# Fitting a minibinder to a Sporocytophaga DUF4468 protein

The surface our binder covers has two parts: a largely hydrophobic helix at the target's N-terminus, and a patch of strands with neighbouring loops. The target is a DUF4468 domain-containing protein from Sporocytophaga, and the binder is a helical miniprotein of 93 residues.

Target sequence: MLRKSLQALVILLFIAFTSKGQNLPVDQNTGKITFINIVESAPLTEKDVFTIAQDFGKAKNWPVKSQDDAAYTIVFNAQIPVEYEAVKPGKKDKGVVKFTFSVFCKAGKYRYILTDFVHEGQNGAGSGGKLENTTADCGKDAMLAKSWVIIKNSTQTQVNALIEEFKKKVKEAQNDPAKKSDW

Starting binder: SRQAFLEVVVALLESIIAEMEERPPDPAERRQILADMPPEIHEMPGAPGGGSVEEDLAFFRKILAKLREMLAEARAQNQQFQEALTDEDFGPQ

Backbone model:
Amino acid sequence: MLRKSLQALVILLFIAFTSKGQNLPVDQNTGKITFINIVESAPLTEKDVFTIAQDFGKAKNWPVKSQDDAAYTIVFNAQIPVEYEAVKPGKKDKGVVKFTFSVFCKAGKYRYILTDFVHEGQNGAGSGGKLENTTADCGKDAMLAKSWVIIKNSTQTQVNALIEEFKKKVKEAQNDPAKKSDW
Amino acid sequence: SRQAFLEVVVALLESIIAEMEERPPDPAERRQILADMPPEIHEMPGAPGGGSVEEDLAFFRKILAKLREMLAEARAQNQQFQEALTDEDFGPQ
């Protein structure tokens, strides 16, 4: 009893502590990688946050996929660069991970959603496709398994940094004395 | 899900601790149990095997505390995610 329970515990602890760094959040209903939160932004209006979001995507040179001025919603075709080992030893490949970056603005709060993650290789490098896939679309002859893991981990790190950068822009506006005086 | 996985691990470790508290293994039992474990467990700080049952329990309780912290974090993340997905003001995604 105790012996079998301890053996099971060791295996489970190994899994629990070794799964660090592979934590792309997944919406269980759709199976899609999804970064989502609702953030407090009082005393900012929906227009204030909407303007910040527009400026943020513009500064990143991201094309606008869609925009609804009446609902204060903007969706960008966003991307981040990735670099990883090529199948040829000693060589590096470059690519991009494309995704949608959406901001939904209301008085005193906003929602962001980042999803639709797709890897594309540059300069003849193989394209991995949807980050949800366990194996890259271009196959093992064009993408090392460890490089596919590196792409996912780099995506997590860079996306978290983008989210914090956006939240910081909104937070700076919340703390602006001129905005507080509009009450 | 990470939350469901951690719930299983916590429950298992709670059961192990409870069994050891109710019916402490004798030294020969403890040696045999540890001999059957992967060598990696013997290298952990405070690992069971050379001390008393009380030392073993202290080690498992320390691990349990860490696992409960991890579980609380996973639960909070899942709650935030579900609330953001289903918020009435923004609508479902």
């Amino acid at each position: 009893m105790l012996r079998k329970s301890l053996q099971a515990l060791v295996i489970l602890l190994f899994i629990a502590f070794t799964s660090k760094g592979q934590n792309l959040p997944v919406d269980q209903n759709t199976g899609k990688i999804t970064f989502i939160n609702i953030v407090e932004s009082a005393p900012l209006t929906e227009k204030d946050v909407f303007t910040i979001a527009q400026d943020f995507g513009k500064a990143k040179n991201w094309p606008v996929k869609s925009q609804d001025d009446a609902a204060y919603t903007i969706v960008f075709n966003a991307q981040i660069p990735v670099e990883y080992e090529a199948v040829k030893p000693g060589k590096k490949d470059k690519g991009v991970v494309k995704f949608t970056f959406s901001v939904f603005c209301k008085a005193g709060k906003y929602r962001y959603i980042l999803t639709d993650f797709v890897h594309e290789g540059q300069n003849g490098a193989g394209s991995g496709g949807k980050l949800e896939n366990t194996t890259a679309d271009c196959g093992k002859d064009a993408m090392l398994a460890k490089s596919w893991v590196i792409i996912k981990n780099s995506t997590q790190t860079q996306v978290n940094a983008l989210i914090e950068e956006f939240k910081k822009k909104v937070k700076e506006a919340q703390n602006d004395p001129a905005k507080k005086s509009d009450w | 899900s990470r939350q469901a996985f951690l719930e299983v691990v916590v429950a298992l470790l709670e059961s192990i601790i409870a069994e050891m508290e109710e019916r402490p293994p004798d030294p020969a039992e403890r040696r045999q149990i540890l001999a059957d474990m992967p060598p990696e467990i013997h290298e952990m700080p405070g690992a069971p095997g050379g001390g008393s049952v009380e030392e073993d329990l202290a080690f498992f309780r320390k691990i349990l505390a860490k696992l409960r912290e991890m579980l609380a974090e996973a639960r909070a993340q899942n709650q935030q995610f579900q609330e953001a997905l289903t918020d009435e003001d923004f609508g479902p995604q």

Every structure and every effect on binding here is computed, and none is measured. Each design is compared with the baseline, the best design up to that point.

## Beside the target's helix

If you try Ile33Phe and Pro38Gly in the binder, what would you expect the prediction to be? Essentially no change in binding. Ile33, in the binder's second helix, touches the target's Leu2, Arg3 and Leu6, while phenylalanine reaches only Leu6. Glycine gives up the loop proline's contact with target Val10. These contacts seem dispensable here, and the baseline stays.

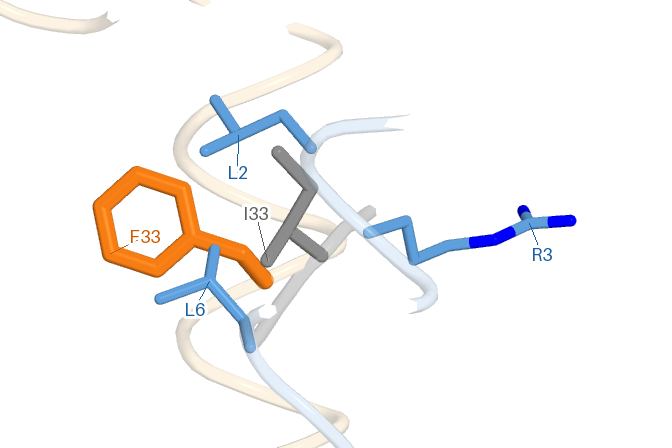
Ile33Phe beside target Leu2, Arg3 and Leu6, with the old side chain gray, the new one orange and the target's residues blue. The close-ups each come from a single predicted structure, whose polar contacts are dashed; the text counts only contacts that most of the models share.

## The strands and loops

What do Pro45Met and Phe81Met do to predicted affinity? They raise it. Phe81, in the binder's fourth helix, rests against the target's Asp27, Thr34 and Ile36. Methionine keeps all three and adds Pro25 and Val26, perhaps because a flexible chain follows the loop more closely than a rigid ring. Position 45 has no lasting target contact either way, though it could contribute indirectly. Both substitutions enter the baseline.

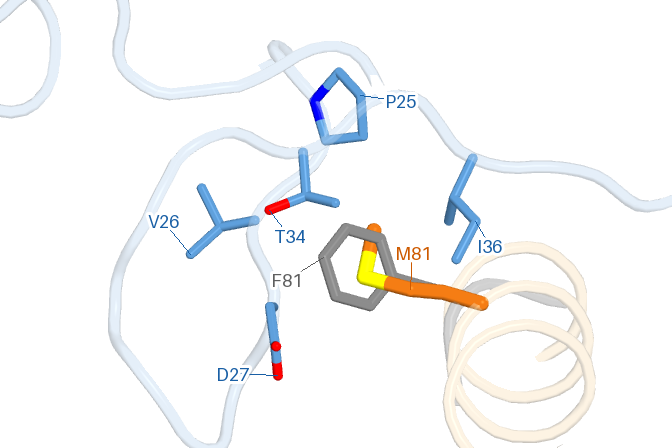
Phe81Met with target Pro25, Val26, Asp27, Thr34 and Ile36.

Is the variant with Phe5Leu, Leu85Phe and Phe90Tyr predicted to be the better binder? No, it is predicted to be far worse. The smaller Leu5 loses target Leu12, although Phe85 adds Thr34. In the binder's tail, Phe90 lies among the target's Ile38, Phe104, Lys106, Lys109, Tyr110 and Arg111. Tyrosine loses Tyr110, and the backbone hydrogen bond from binder Gly91 to Arg111 disappears. The added hydroxyl may unsettle the tail, but we cannot separate the three effects.

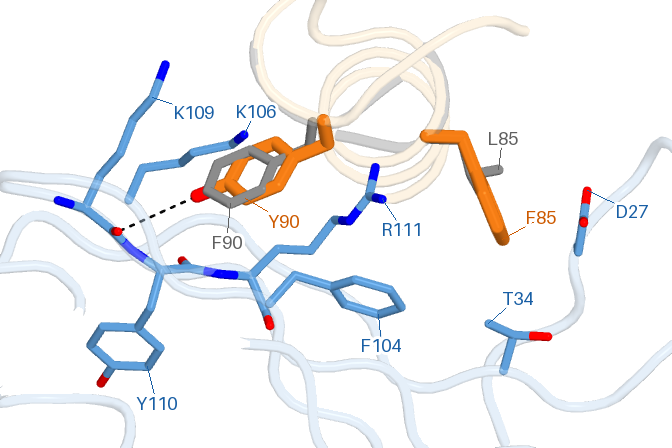
Phe90Tyr and Leu85Phe with target Asp27, Thr34, Phe104, Lys106 and Lys109 to Arg111.

With Arg2Asn, Pro38Asp and Phe90Trp, does the modelled binder become less sticky? Yes, much less. Trp90 keeps all of phenylalanine's partners. However, Asn2 loses arginine's hydrogen bond to target Asn23, and Asp38 leaves target Leu13 and Phe14, which proline touches in this baseline. A carboxylate plausibly suits that greasy surface poorly, though the tryptophan may also carry a cost.

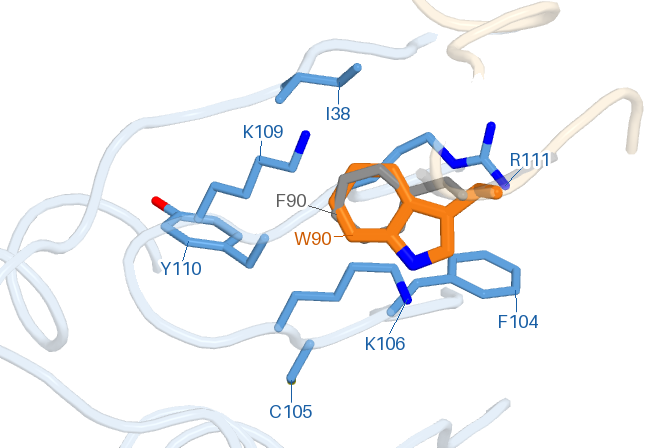
Phe90Trp with target Ile38, Phe104 to Lys106 and Lys109 to Arg111.

## The first helix and its surroundings

How would computed binding shift if the binder took on Val9Gln, Glu19Asn and Leu85Met? It would likely weaken. Gln9 still meets target Leu12, but puts a polar amide against a hydrocarbon side chain. The shorter Asn19 no longer reaches target Leu2. Met85 adds Thr34 to leucine's contacts with Asp27 and Ile36, without that translating into an overall gain.

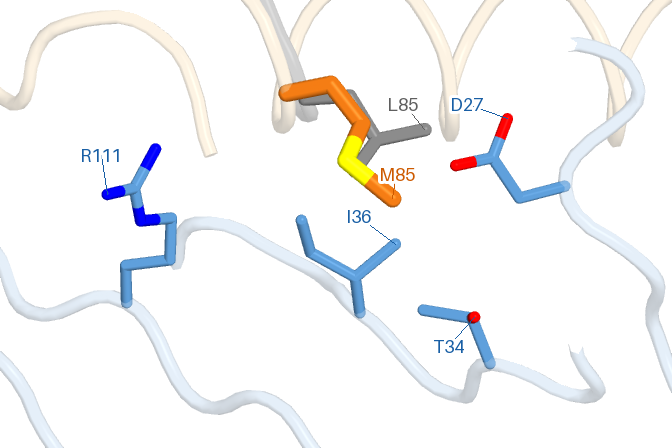
Leu85Met with target Asp27, Thr34, Ile36 and Arg111.

Before we order Leu12Ser with Glu19Trp, is the pair predicted to hurt binding? Yes, binding suffers. The binder's Leu12 sits against the target's Ala8 and Leu9, whereas the small, polar serine loses both and only grazes target Leu12. Trp19 retains glutamate's contact with target Leu2. Lost hydrophobic packing between the helices is a reasonable explanation.

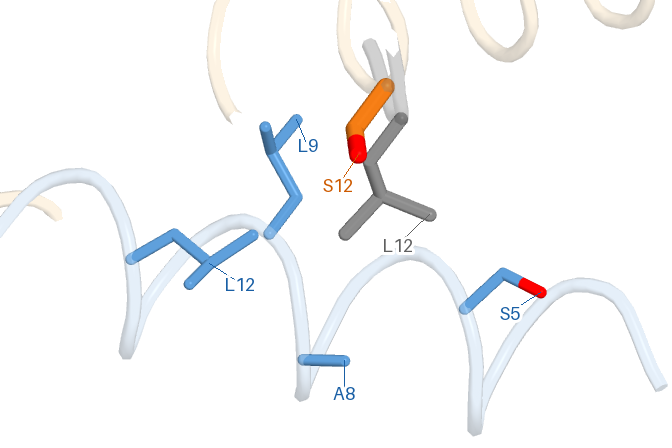
Leu12Ser with target Ser5, Ala8, Leu9 and Leu12.

What outcome would you anticipate for Leu12Ile, Met70Glu and Gly91Glu? A decline in predicted binding. Ile12 holds target Leu9 but loses Ala8, so, as with serine, leucine's fit is not reproduced. Glu70 abandons methionine's contact with target Phe17, and Glu91 loses glycine's backbone hydrogen bond to Arg111. Any of these losses could matter.

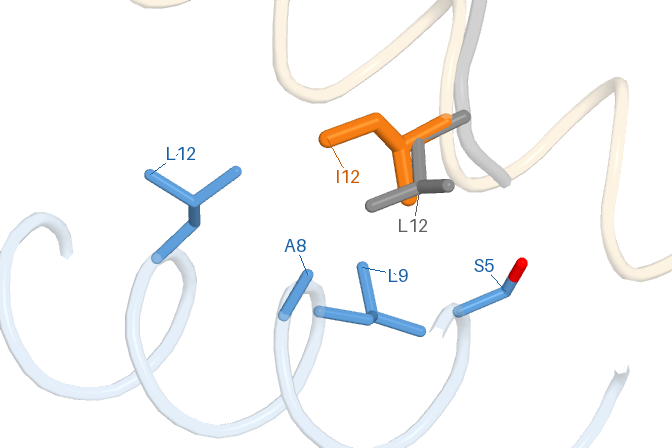
Leu12Ile with target Ser5, Ala8, Leu9 and Leu12.

And what does Arg23Met alone do to computed affinity? It raises it. This residue lies in the loop after the binder's first helix, and both arginine and methionine merely brush target Leu2, so the contacts do not explain the gain. Removing a positive charge near the target's basic N-terminus might help. Met23 is carried forward.

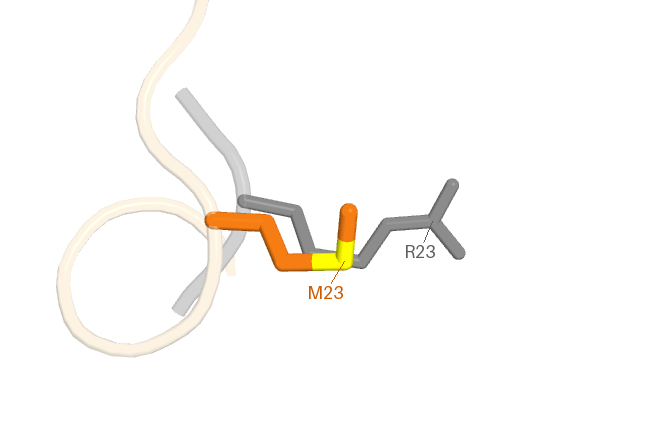
Arg23Met, with no target residue near enough to be drawn.

## Packing along both surfaces

Do Phe59Trp and Ala84Phe together give a better predicted binder? No, a worse one. Both sit in the binder's fourth helix, where neither ring at 59 holds a target contact. Phe84 has the same partners as alanine: target Ile36, Asn37 and Ile38, plus a backbone hydrogen bond to Arg111. Nearby, binder Gln80 loses its hydrogen bonds to Ile36 and Asn37, so here the added bulk comes with a local rearrangement.

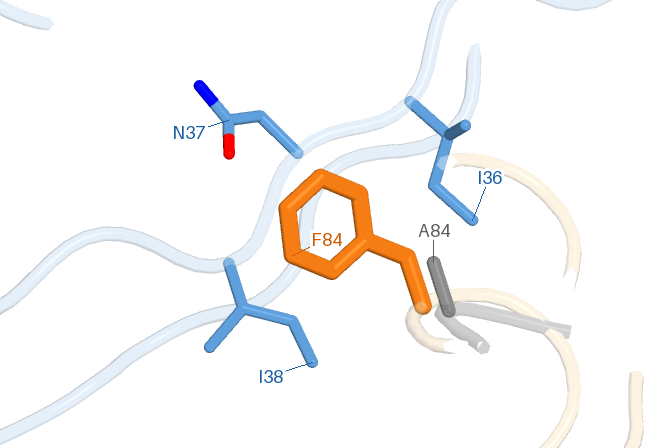
Ala84Phe with target Ile36, Asn37 and Ile38.

Does Leu13Trp make the binder less sticky in the prediction? Yes, far less. The binder's Leu13 rests on target Leu9. Tryptophan keeps that contact and adds target Leu13, but along the same binder helix, Leu12 loses Ala8, Ile16 loses Ser5 and Glu19 loses Leu2. With only one substitution, the responsibility is clear. The site seems closely fitted to leucine, and the large ring may push the helices out of alignment.

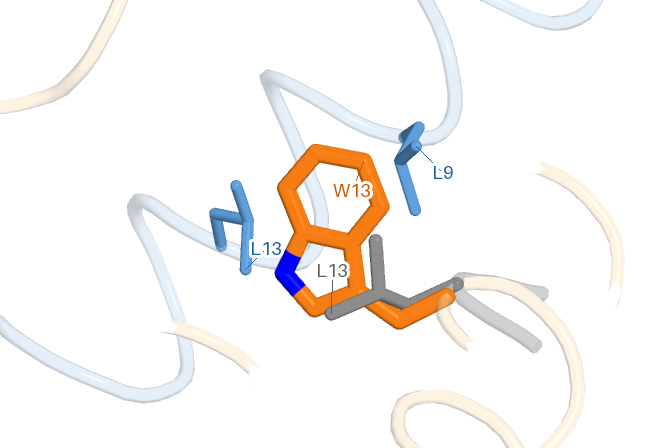
Leu13Trp with target Leu9 and Leu13.

Which way would modelled binding move with Ile33Phe and Asp87Tyr? It would probably weaken. Phe33 adds target Val10 to Leu6, and Tyr87 adds Lys109 to Ile38, while binder Phe60 loses Leu9. The new contacts do not account for the decline. Removing a negative charge near Lys109 may be costly, as Asp87 forms a salt bridge with it in some other designs.

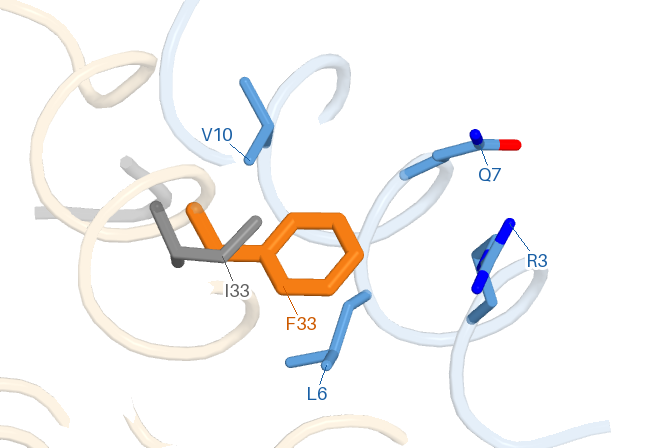
Ile33Phe with target Arg3, Leu6, Gln7 and Val10.

Should we expect Arg2Glu, Leu13Asn and Gln93Met to hurt binding? Yes, the predicted loss is large. Position 2 only skims the target before and after, and Met93 keeps glutamine's partners, Phe104, Arg111 and Ile113. Asn13 still touches target Leu9, but now with a polar amide. That mismatch is a likely suspect, although the charge reversal at position 2 could contribute.

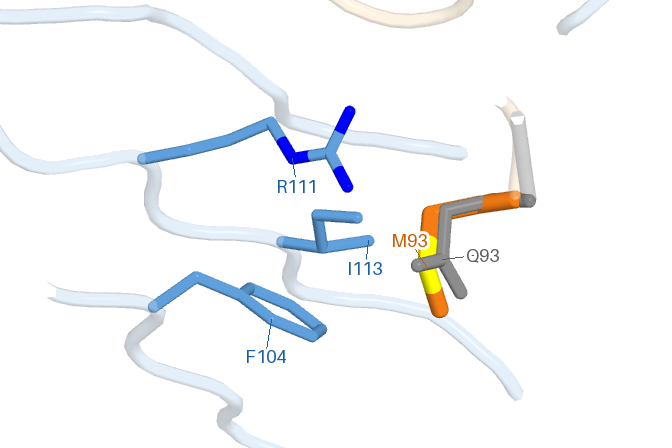
Gln93Met with target Phe104, Arg111 and Ile113.

What would you anticipate from Val9Ile and Leu13Phe, both hydrophobic substitutions? A steep decline in predicted binding. Ile9 keeps target Leu12 and Phe13 keeps target Leu9, yet surrounding contacts fall away: binder Leu12 loses Ala8, Phe60 loses Leu9, and Ile63 loses target Leu13. Ile9 may share the blame, but the tryptophan, asparagine and phenylalanine results together suggest that binder position 13 needs both leucine's shape and its nonpolar character.

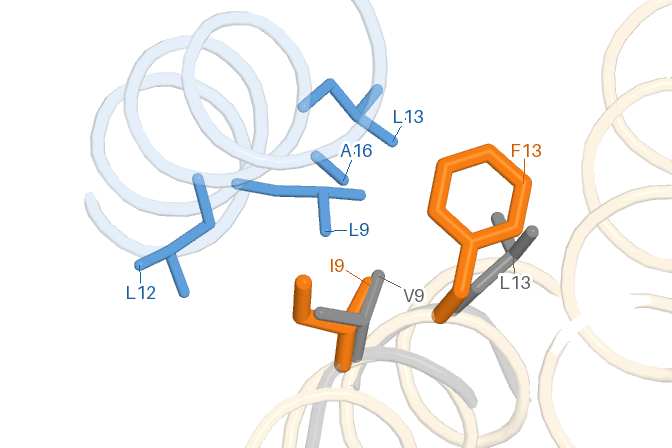
Val9Ile and Leu13Phe with target Leu9, Leu12, Leu13 and Ala16.

What do Ile41Trp, Gln80Leu and Leu85Phe do to modelled affinity? They reduce it sharply. Trp41, in the binder's third helix, keeps target Leu13 and Phe17 and adds a hydrogen bond to the Leu13 backbone. Phe85 gains Thr34 and a backbone bond to Arg111. Leu80, however, cannot make glutamine's hydrogen bonds to Ile36 and Asn37. That loss or crowding by the new rings could outweigh the gains.

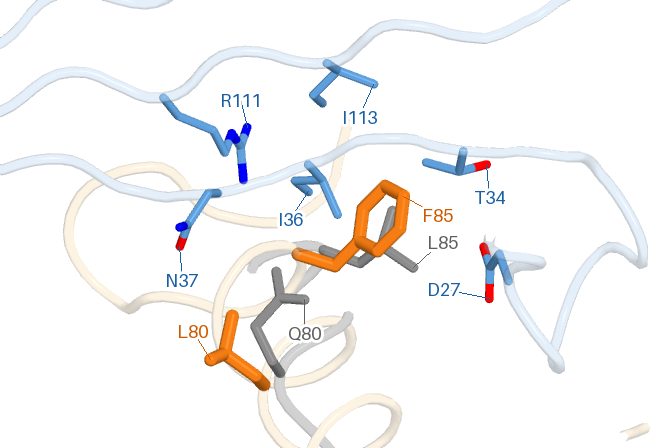
Leu85Phe and Gln80Leu with target Asp27, Thr34, Ile36, Asn37, Arg111 and Ile113.

## The fourth helix and its neighbours

Is the combination of Asp56Ile, Phe59Trp and Ala84Phe predicted to bind better? Yes, it is. Trp59 now reaches target Leu13, Phe84 keeps alanine's partners, and position 56 has no steady target contact as either residue. The two aromatic substitutions fared worse on this same baseline, so Asp56Ile makes the difference in their company. It may alter the binder's internal packing so that Trp59 meets the target. All three join the baseline.

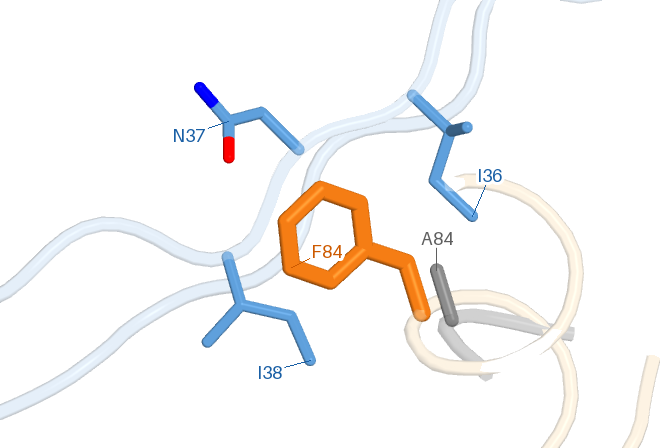
Ala84Phe beside target Ile36, Asn37 and Ile38.

With Met23His, Glu40Asp and Phe60Met, is the binder expected to be less sticky? Yes, much less. Phe60 lies against the target's Leu6 and Leu9, whereas methionine scarcely reaches Leu6. The shorter Asp40 loses target Val10, and His23 replaces a methionine that helped earlier. Losing the ring's broad contact is a plausible cause, though it is not tested alone.

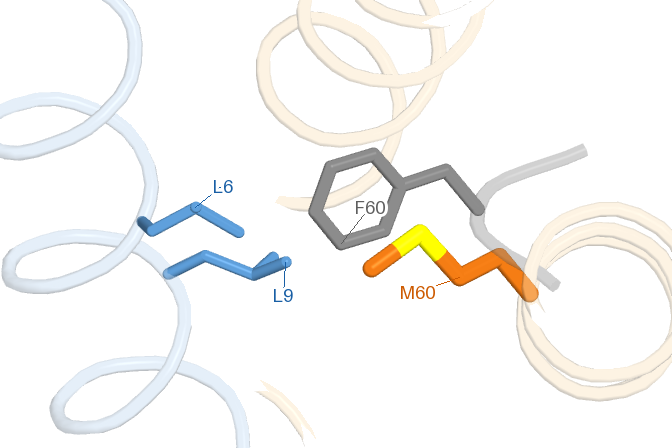
Phe60Met with target Leu6 and Leu9.

## What this target asks of a binder

The best design carries Arg23Met, Pro45Met, Asp56Ile, Phe59Trp, Phe81Met and Ala84Phe. It is predicted to bind far better than the starting binder, with a confidently modelled interface.

Final binder: SRQAFLEVVVALLESIIAEMEEMPPDPAERRQILADMPPEIHEMMGAPGGGSVEEILAWFRKILAKLREMLAEARAQNQQMQEFLTDEDFGPQ

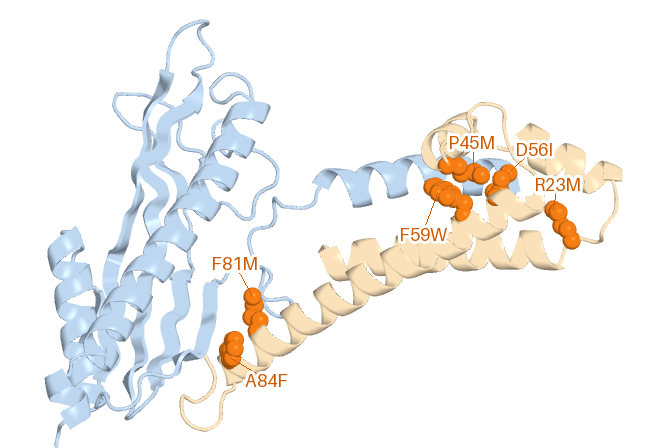
The final complex, with the target pale blue, the binder pale orange and the side chains that differ from the start as orange spheres.

Along the target's helix, the predictions favor closely fitted hydrophobic side chains. Binder Phe5, Val9, Leu12, Leu13 and Ile16 line one face, Phe60 covers target Leu6 and Leu9, and Met70 meets Phe17. The evidence is firmest for leucine at binder position 13, while most other preferences come from grouped substitutions.

On the strands and loops, they favor flexible methionine at binder position 81, leucine at 85, phenylalanine at 90 and glycine at 91, with its backbone bond to target Arg111. Acidic residues at 87 and 89 suit the nearby target Lys109. Positions with little direct contact count too: methionine is favored at 23, and isoleucine at 56 when Trp59 and Phe84 are present.

The predictions discourage aromatic rings at binder position 13, polar replacements on the hydrophobic face, and the aromatic pair at 59 and 84 without Ile56. They also warn against adding bulk simply to gain contacts, since several designs that touch new target residues are expected to bind less well.